# Substitutions in a nanobody against a Pseudoalteromonas PLAT domain-containing protein

The target was a PLAT domain-containing protein from Pseudoalteromonas.

Target sequence: MNYITVAIALVTIPTSSDISLIFKNTASSSEHIVIDDQTEFQFLGSLSNGDKVFNYRRYFNGGLRASLRLVVIGVKHDLVGMYEINDWATHIDELCVYFDYPASTGNSICLESGRLPVQAWIDGALPTLFR

Starting nanobody, numbered sequentially along the chain: EVQLVESGGGLVQPGGSLRLSCAASGFTFSIYLMSWVRQAPGKGLEWIGRISSFGITAYNPSLESLVTISRDNSKNTLYLQMNSLRAEDTATYYCARVRGYDLYDLRYMRYWGQGTTVTVSS

Backbone model:
């Protein structure tokens, strides 16, 4: 048995149900987020500053329309904010959240001085971080 | 680059059934909503329905009893099952990647396949 593996097992690591509960409890504090049986969300991972990043989509109007957001929850389970998006992000690394767009039109939102920017360049648009 | 390729079209008799496929490549298929759209000869585009990345569907009410949309994310493939086909179902069928807020609005679907043609005739 690898001793390093045992030591890692002693660190509290959130499970998928813990992550889902964090999202539901924290994001529902925003009037811009509805969580019900028409809501889909996906945990993308954590940035190096501890921000947890989620894709969010909720259907309304008989499923003909949807709200799409990139939702950011901080280390203390506080709502950092969200961006309006037109497509879900594909993946995350320690610094950036990535979208399936050409780089020339903006395909990532990255930490700047340890924080996600107030205004991002994505798919030729400038969405702002809001709460 | 995003590619969508429809297949499975052909000649079928009235009352028959047909399953169309849409092979997707060049993007992360499993996170996108996908849609089927058709165009009858000499007519405008008609939205058929869409399916979420989690498999949740919504349909054009006029077609809901005739069609079923499904997907297999492990195969990057979208399906359209059509039953009890009628002459008025003769059309070119397209798959499209859904974007934005209006999930039925064809003006905002940027990526489309070339289409596959279904002919319902005796």
């Amino acid at each position: 048995m690898n001793y390093i593996t045992v030591a890692i097992a002693l660190v509290t690591i959130p499970t998928s149900s813990d992550i889902s509960l964090i999202f539901k409890n924290t994001a529902s504090s925003s009037e811009h987020i509805v969580i019900d049986d028409q809501t889909e969300f996906q945990f993308l991972g954590s940035l190096s500053n501890g921000d947890k990043v989620f894709n969010y989509r909720r259907y309304f109007n008989g499923g003909l329309r949807a709200s799409l957001r990139l939702v950011v929850i901080g280390v203390k389970h506080d709502l950092v904010g969200m961006y309006e998006i037109n497509d879900w992000a594909t993946h995350i690394d320690e610094l950036c959240v990535y979208f399936d767009y050409p780089a020339s039109t903006g395909n990532s939102i990255c930490l700047e001085s340890g924080r996600l920017p107030v205004q991002a360049w994505i798919d030729g648009a400038l969405p702002t971080l809001f709460r | 680059e995003v590619q969508l390729v429809e297949s499975g079209g052909g000649l079928v008799q009235p009352g028959g059934s047909l399953r169309l496929s849409c092979a997707a490549s060049g993007f992360t298929f499993s996170i996108y909503l996908m849609s089927w759209v058709r165009q009858a000869p000499g007519k405008g585009l008609e939205w058929i329905g869409r399916i979420s990345s989690f498999g949740i569907t919504a349909y054009n009410p006029s077609l809901e009893s005739l069609v079923t949309i499904s997907r297999d994310n492990s195969k990057n493939t979208l399906y359209l099952q059509m039953n009890s086909l009628r002459a008025e179902d003769t059309a070119t069928y397209y798959c499209a990647r859904v974007r934005g807020y209006d999930l039925y609005d064809l003006r905002y679907m940027r990526y489309w396949g070339q289409g596959t043609t279904v002919t319902v005739s005796s």

All structures and binding outcomes described here were predicted computationally, not measured.

## 1. R99N/Y101M

With R99N/Y101M in CDR3, the nanobody was predicted to bind more weakly than the starting design, which remained the baseline. Binder Arg99 had formed salt bridges with target Asp87 and Asp123, whereas neutral Asn99 reached only Asp87. Met101 preserved a backbone hydrogen bond to target Ala66, so the lost charge pairing was a plausible, though unisolated, cause.

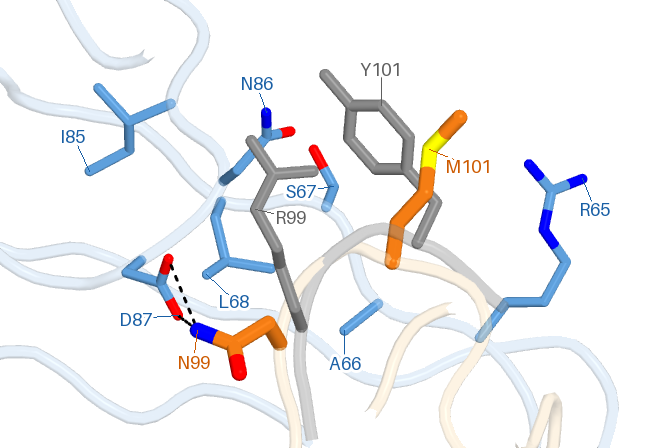
R99N/Y101M near target Ala66, Asn86 and Asp87, with old side chains in gray, new ones in orange and target residues in blue. Dashes in these pictures mark polar contacts in a single prediction; the discussion ignores those that don't recur across predictions.

## 2. R99H/L103P

The CDR3 pair R99H/L103P underperformed in silico and was dropped. Binder Leu103 had rested against target Tyr59, Leu64, Arg65 and Ala66, sharing a backbone hydrogen bond with Leu64. The variant could not be placed reliably, but proline may have disturbed that backbone pairing, and mostly neutral histidine may have been a poor replacement for Arg99.

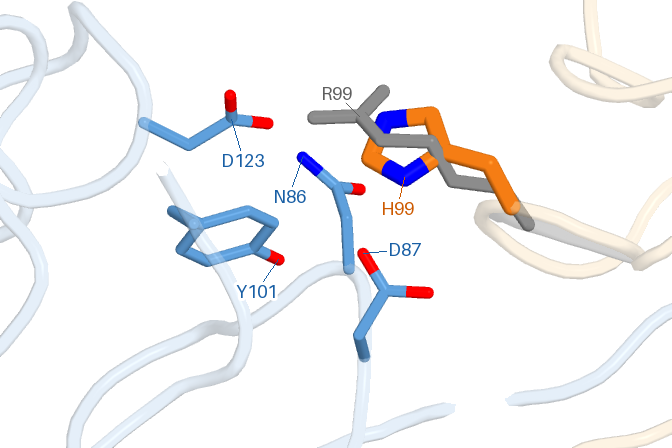
R99H overlaid on the earlier design's pose, beside target Asn86, Asp87, Tyr101 and Asp123.

## 3. L33F/D102V

Predicted affinity was far lower with L33F/D102V, and the baseline stood. Leu33 in CDR1 had touched target Arg57 and Tyr59, while Asp102 in CDR3 had paired with target Arg65. No dependable model of the complex emerged. Valine could not supply that salt bridge, and phenylalanine may have been too bulky.

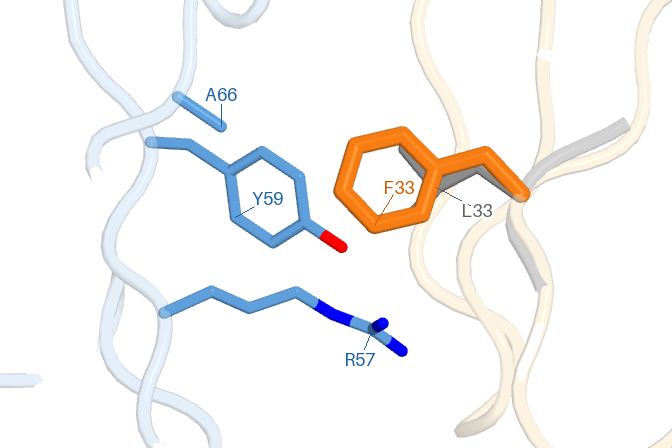
L33F beside target Arg57, Tyr59 and Ala66.

## 4. L103I

L103I alone was predicted to destabilize the complex greatly and was discarded. Isoleucine is as large and as hydrophobic as leucine, but branches closer to the backbone. The binding geometry became uncertain, suggesting that the fit of CDR3 against target Tyr59 and Leu64 depended on shape.

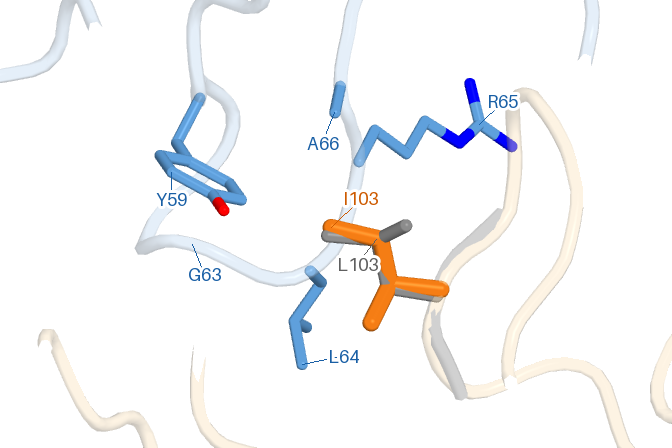
L103I with target Tyr59 and the stretch from Gly63 to Ala66.

## 5. R97K/R110D

The calculation favored R97K/R110D, which became the baseline. In CDR3, Arg97 had formed a salt bridge with target Asp100, and Arg110 with target Asp123, yet neither replacement held a persistent contact. Elsewhere, binder Ile56 gained contact with target Glu40, and binder Arg99 lost its packing against target Asn86. These contacts did not explain the gain, and neither substitution could be credited alone.

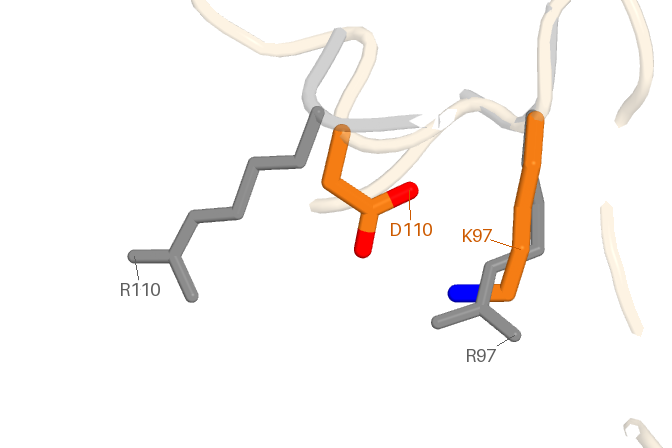
R97K/R110D with the old binder overlaid on the new pose and no target residue near enough to draw.

## 6. L33F/L103G

L33F/L103G was predicted to bind much more weakly than the new baseline and was set aside. The leucines it replaced, in CDR1 and CDR3, had both leaned on target Tyr59. With no trustworthy structure, crowding by phenylalanine and a gap left by glycine were only possible explanations.

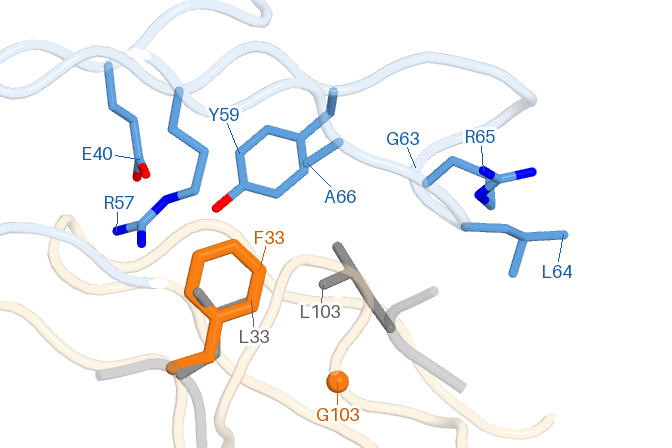
L33F/L103G around target Arg57, Tyr59, Leu64 and Arg65.

## 7. F54H/I56V

In CDR2, F54H/I56V lowered predicted affinity and was not kept. His54 lay against target Glu40 and Trp88, as Phe54 had, but the shorter Val56 only grazed Glu40. The cost could have come from reduced packing at position 56 or from a more polar ring beside the tryptophan.

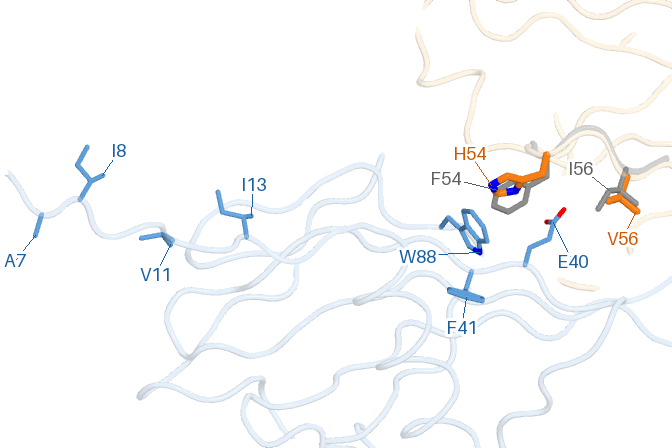
F54H/I56V near target Glu40, Phe41 and Trp88.

## 8. I56R/L103G

I56R/L103G was disfavored by the calculation, leaving the baseline unchanged. Where Ile56 had simply touched target Glu40, Arg56 formed a salt bridge with it, hydrogen-bonded to the backbone of target Asp37 and lay against target Tyr59. Gly103, however, kept none of the leucine's contacts. That loss may have outweighed both the arginine's interactions and new contacts from binder Gly100 and Tyr101.

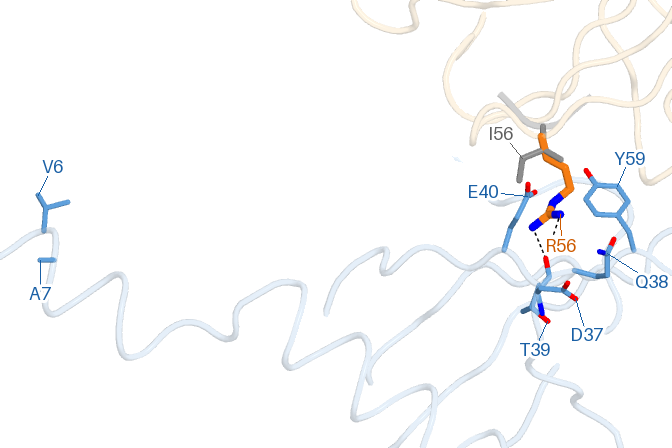
I56R beside target Asp37, Glu40 and Tyr59.

## 9. L33W

The single substitution L33W underperformed badly in silico and was rejected. The nanobody had no reliable placement on the target. As with both Phe33 variants, the result suggested that a large aromatic ring did not fit where CDR1 met target Arg57 and Tyr59.

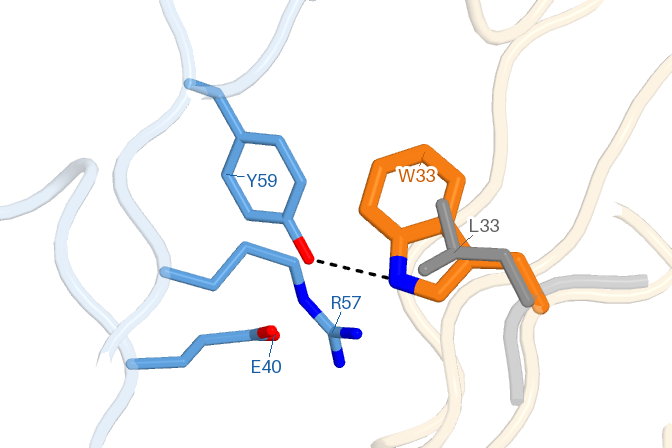
L33W beside target Glu40, Arg57 and Tyr59.

## 10. I56R

On its own, I56R was predicted to bind more tightly, and it joined R97K/R110D in the baseline. Binder Arg56 again reached target Glu40, Tyr59 and the Asp37 backbone, its long, positive side chain apparently suiting this acidic patch. Because variant 8 differed only by also carrying L103G, the comparison isolated the glycine as harmful there. One substitution had masked the benefit of another.

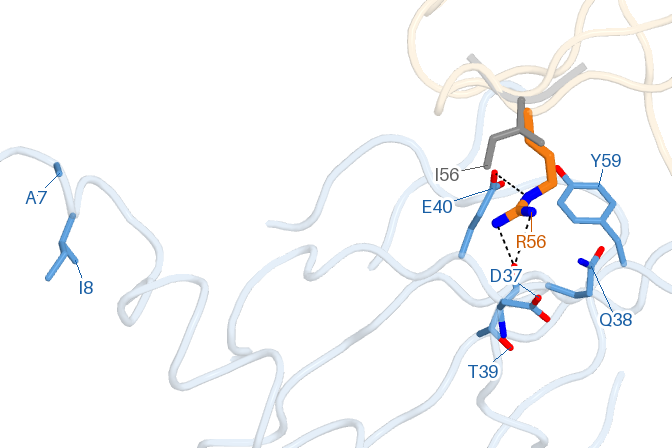
I56R with target Tyr59 and the stretch from Asp37 to Glu40.

## 11. R50A/F54N

Predicted affinity fell with the CDR2 pair R50A/F54N, which was dropped. Arg50 had contacted target Tyr59 and hydrogen-bonded to the backbone of target Gly63, and alanine did neither. Asn54 still touched target Glu40 but no longer Trp88. Binder Arg56 also lost its salt bridge, so the damage may have spread beyond the substituted sites.

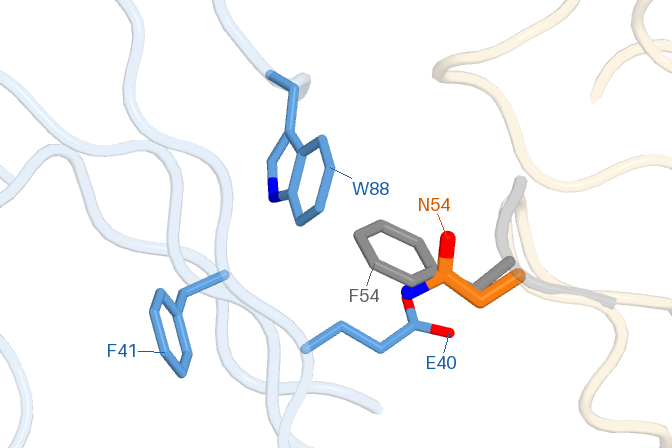
F54N near target Glu40, Phe41 and Trp88.

## 12. L33N/L103G

L33N/L103G was predicted to destabilize the complex, so the baseline held. Asn33 replaced leucine's packing with hydrogen bonds to target Arg57 and Tyr59. Gly103 retained the backbone bond to target Leu64 but had no side chain to pack. Given its earlier cost, glycine was the likelier cause, leaving the effect of asparagine unresolved.

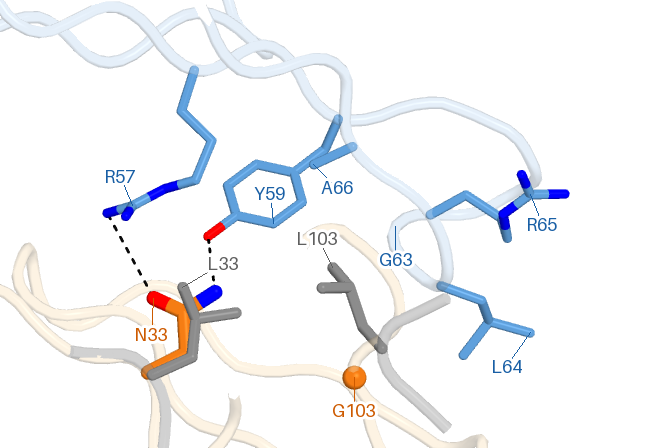
L33N/L103G around target Arg57, Tyr59 and Leu64.

## 13. I31F/R99T

The calculation disfavored I31F/R99T, and neither substitution was retained. In CDR1, Phe31 added target Gln42 and Ala89 to isoleucine's contacts with Trp88 and Thr90. Thr99 offered a hydrogen bond to target Asp87 in place of arginine's salt bridges. The broader packing apparently did not make up for the missing charge.

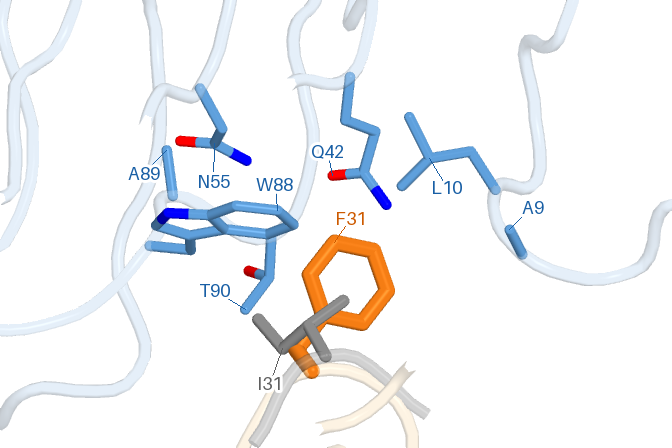
I31F beside target Gln42, Trp88, Ala89 and Thr90.

## 14. I31M/R99H

Weaker binding was predicted for I31M/R99H, which was set aside. Met31 gained target Gln42 but lost Trp88, and binder Leu33 lost contact with target Tyr59. His99 touched target Asn86 and Tyr101 and hydrogen-bonded to Asp87 and Asp123. Those bonds may have been worth less than salt bridges, although position 99 was never changed alone.

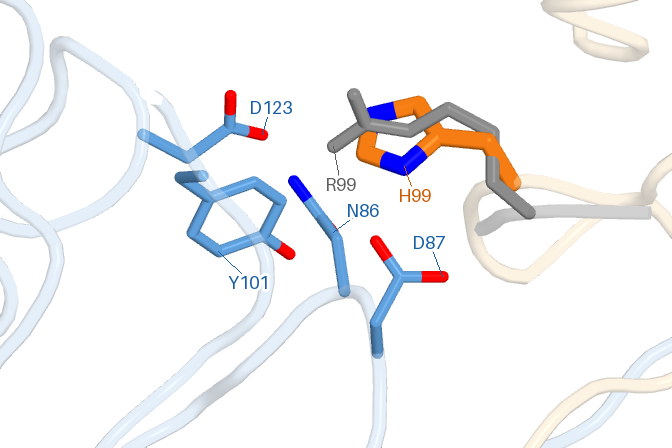
R99H among target Asn86, Asp87, Tyr101 and Asp123.

## 15. S52N

S52N in CDR2 sharply lowered predicted affinity and was discarded. Asn52 kept serine's hydrogen bond to target Glu40 and added one to target Tyr59. Binder Arg56, however, lost both its Glu40 salt bridge and its Tyr59 packing. The larger side chain seemed to compete with its neighbor for the same partners.

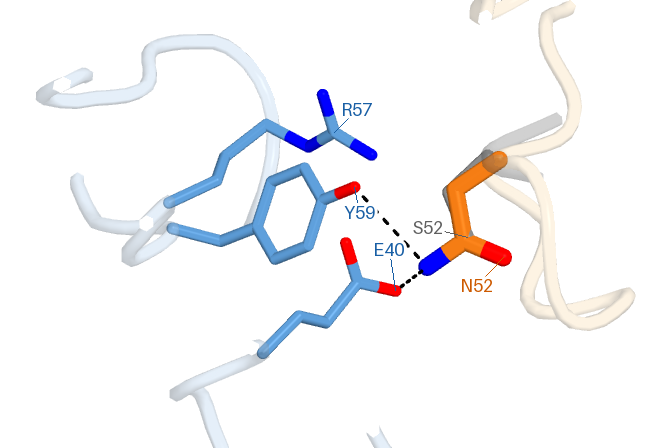
S52N beside target Glu40, Arg57 and Tyr59.

## 16. R50K/S52K

R50K/S52K was strongly disfavored by the calculation and went no further. The complex was too uncertain for new contacts to be read. Lys50 may have failed to reproduce arginine's interactions with target Tyr59 and Gly63, while Lys52 may have been too long for serine's place beside target Glu40, despite its complementary charge.

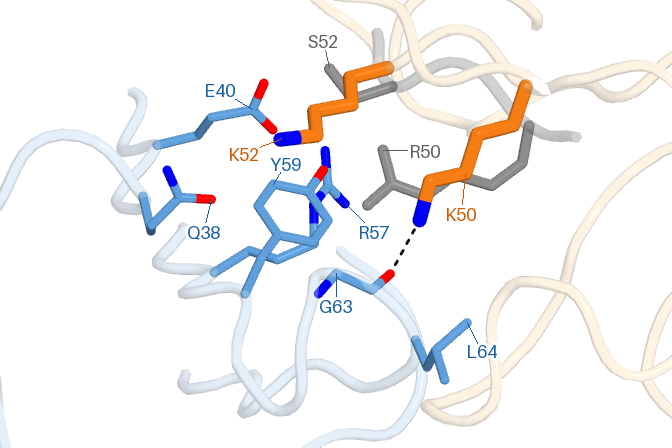
R50K/S52K near target Glu40, Tyr59 and Gly63.

## 17. L33D/R56S

L33D/R56S outperformed the baseline by a wide margin in silico and replaced it. Where Leu33 had offered only packing, Asp33 formed a salt bridge with target Arg57 and a hydrogen bond with target Tyr59, still resting against that tyrosine. Ser56 gave up the arginine's interactions and scarcely reached target Glu40. Meanwhile, the backbone of binder Ile31 bonded to target Arg57, and binder Ser52 and Ala58 settled against target Tyr59 and Gly63, respectively. Charge pairing at position 33 was a plausible source of the gain, but the smaller residue at 56 may also have let CDR2 sit closer.

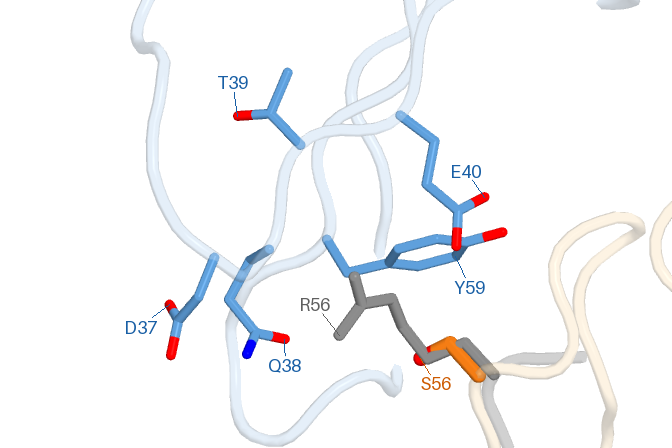
R56S beside target Asp37, Glu40 and Tyr59.

## 18. T28N/S56K

With T28N/S56K, predicted affinity was lower, and the baseline stayed. In CDR1, Asn28 lost threonine's backbone hydrogen bond to target Asp100, and binder Tyr32 lost its bond to the same aspartate. Lys56 touched target Gln38 without pairing with Glu40. A looser hold on Asp100 may have accounted for the decline.

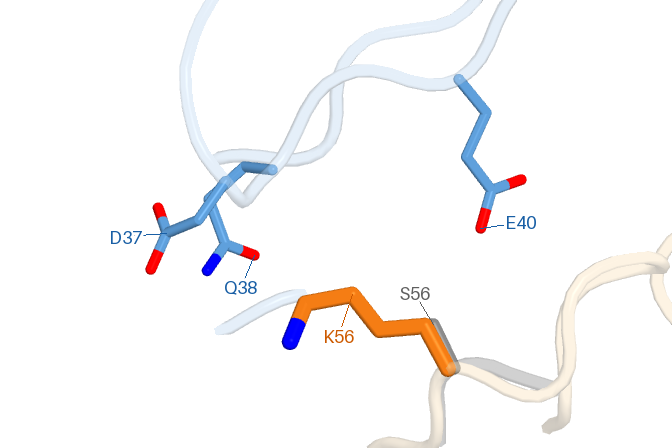
S56K near target Asp37, Gln38 and Glu40.

## What the predictions favored

The best design was variant 17, carrying L33D/I56S/R97K/R110D. It had a confidently modelled interface and was predicted to bind far more tightly than the starting nanobody.

Final sequence: EVQLVESGGGLVQPGGSLRLSCAASGFTFSIYDMSWVRQAPGKGLEWIGRISSFGSTAYNPSLESLVTISRDNSKNTLYLQMNSLRAEDTATYYCAKVRGYDLYDLRYMDYWGQGTTVTVSS

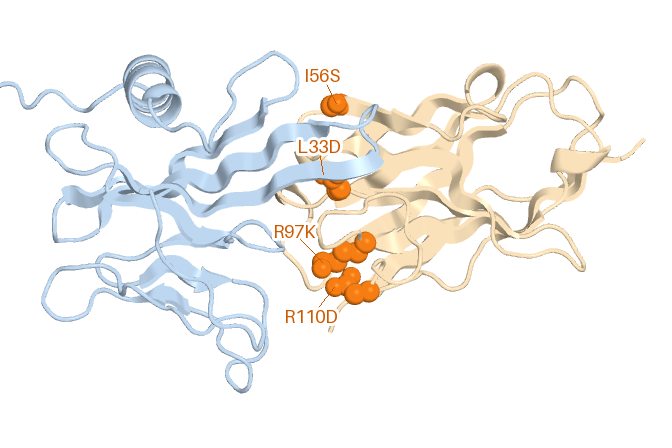
The whole final complex, with the target in pale blue, the binder in pale orange and side chains that differ from the start as orange spheres.

The predictions favored a binder that surrounded target Tyr59 and matched the charges nearby. On the binder, this meant aspartate at 33 facing target Arg57, arginine at 50 reaching target Tyr59 and Gly63, and a small serine at 52 bonding to target Glu40. Arginine at 56 helped alongside Leu33, but the best design paired serine there with Asp33.

In CDR3, the favored pattern was Leu103 against target Tyr59 and Leu64, Asp102 opposite target Arg65, and Arg99 bridging target Asp87 and Asp123. Lys97 and Asp110 were preferred as a pair despite making no lasting contact. The binder's hydrophobic Ile31 and Phe54 covered target Trp88, while its Thr28 and Tyr32 held target Asp100. Many of these preferences rested on paired substitutions.

The clearest things to avoid were a large aromatic residue at 33, a bigger side chain at 52, and isoleucine or glycine at 103. Every variant lacking Arg99 was also disfavored. Overall, the calculations appeared to reward matched charge and shape more than simply added contacts.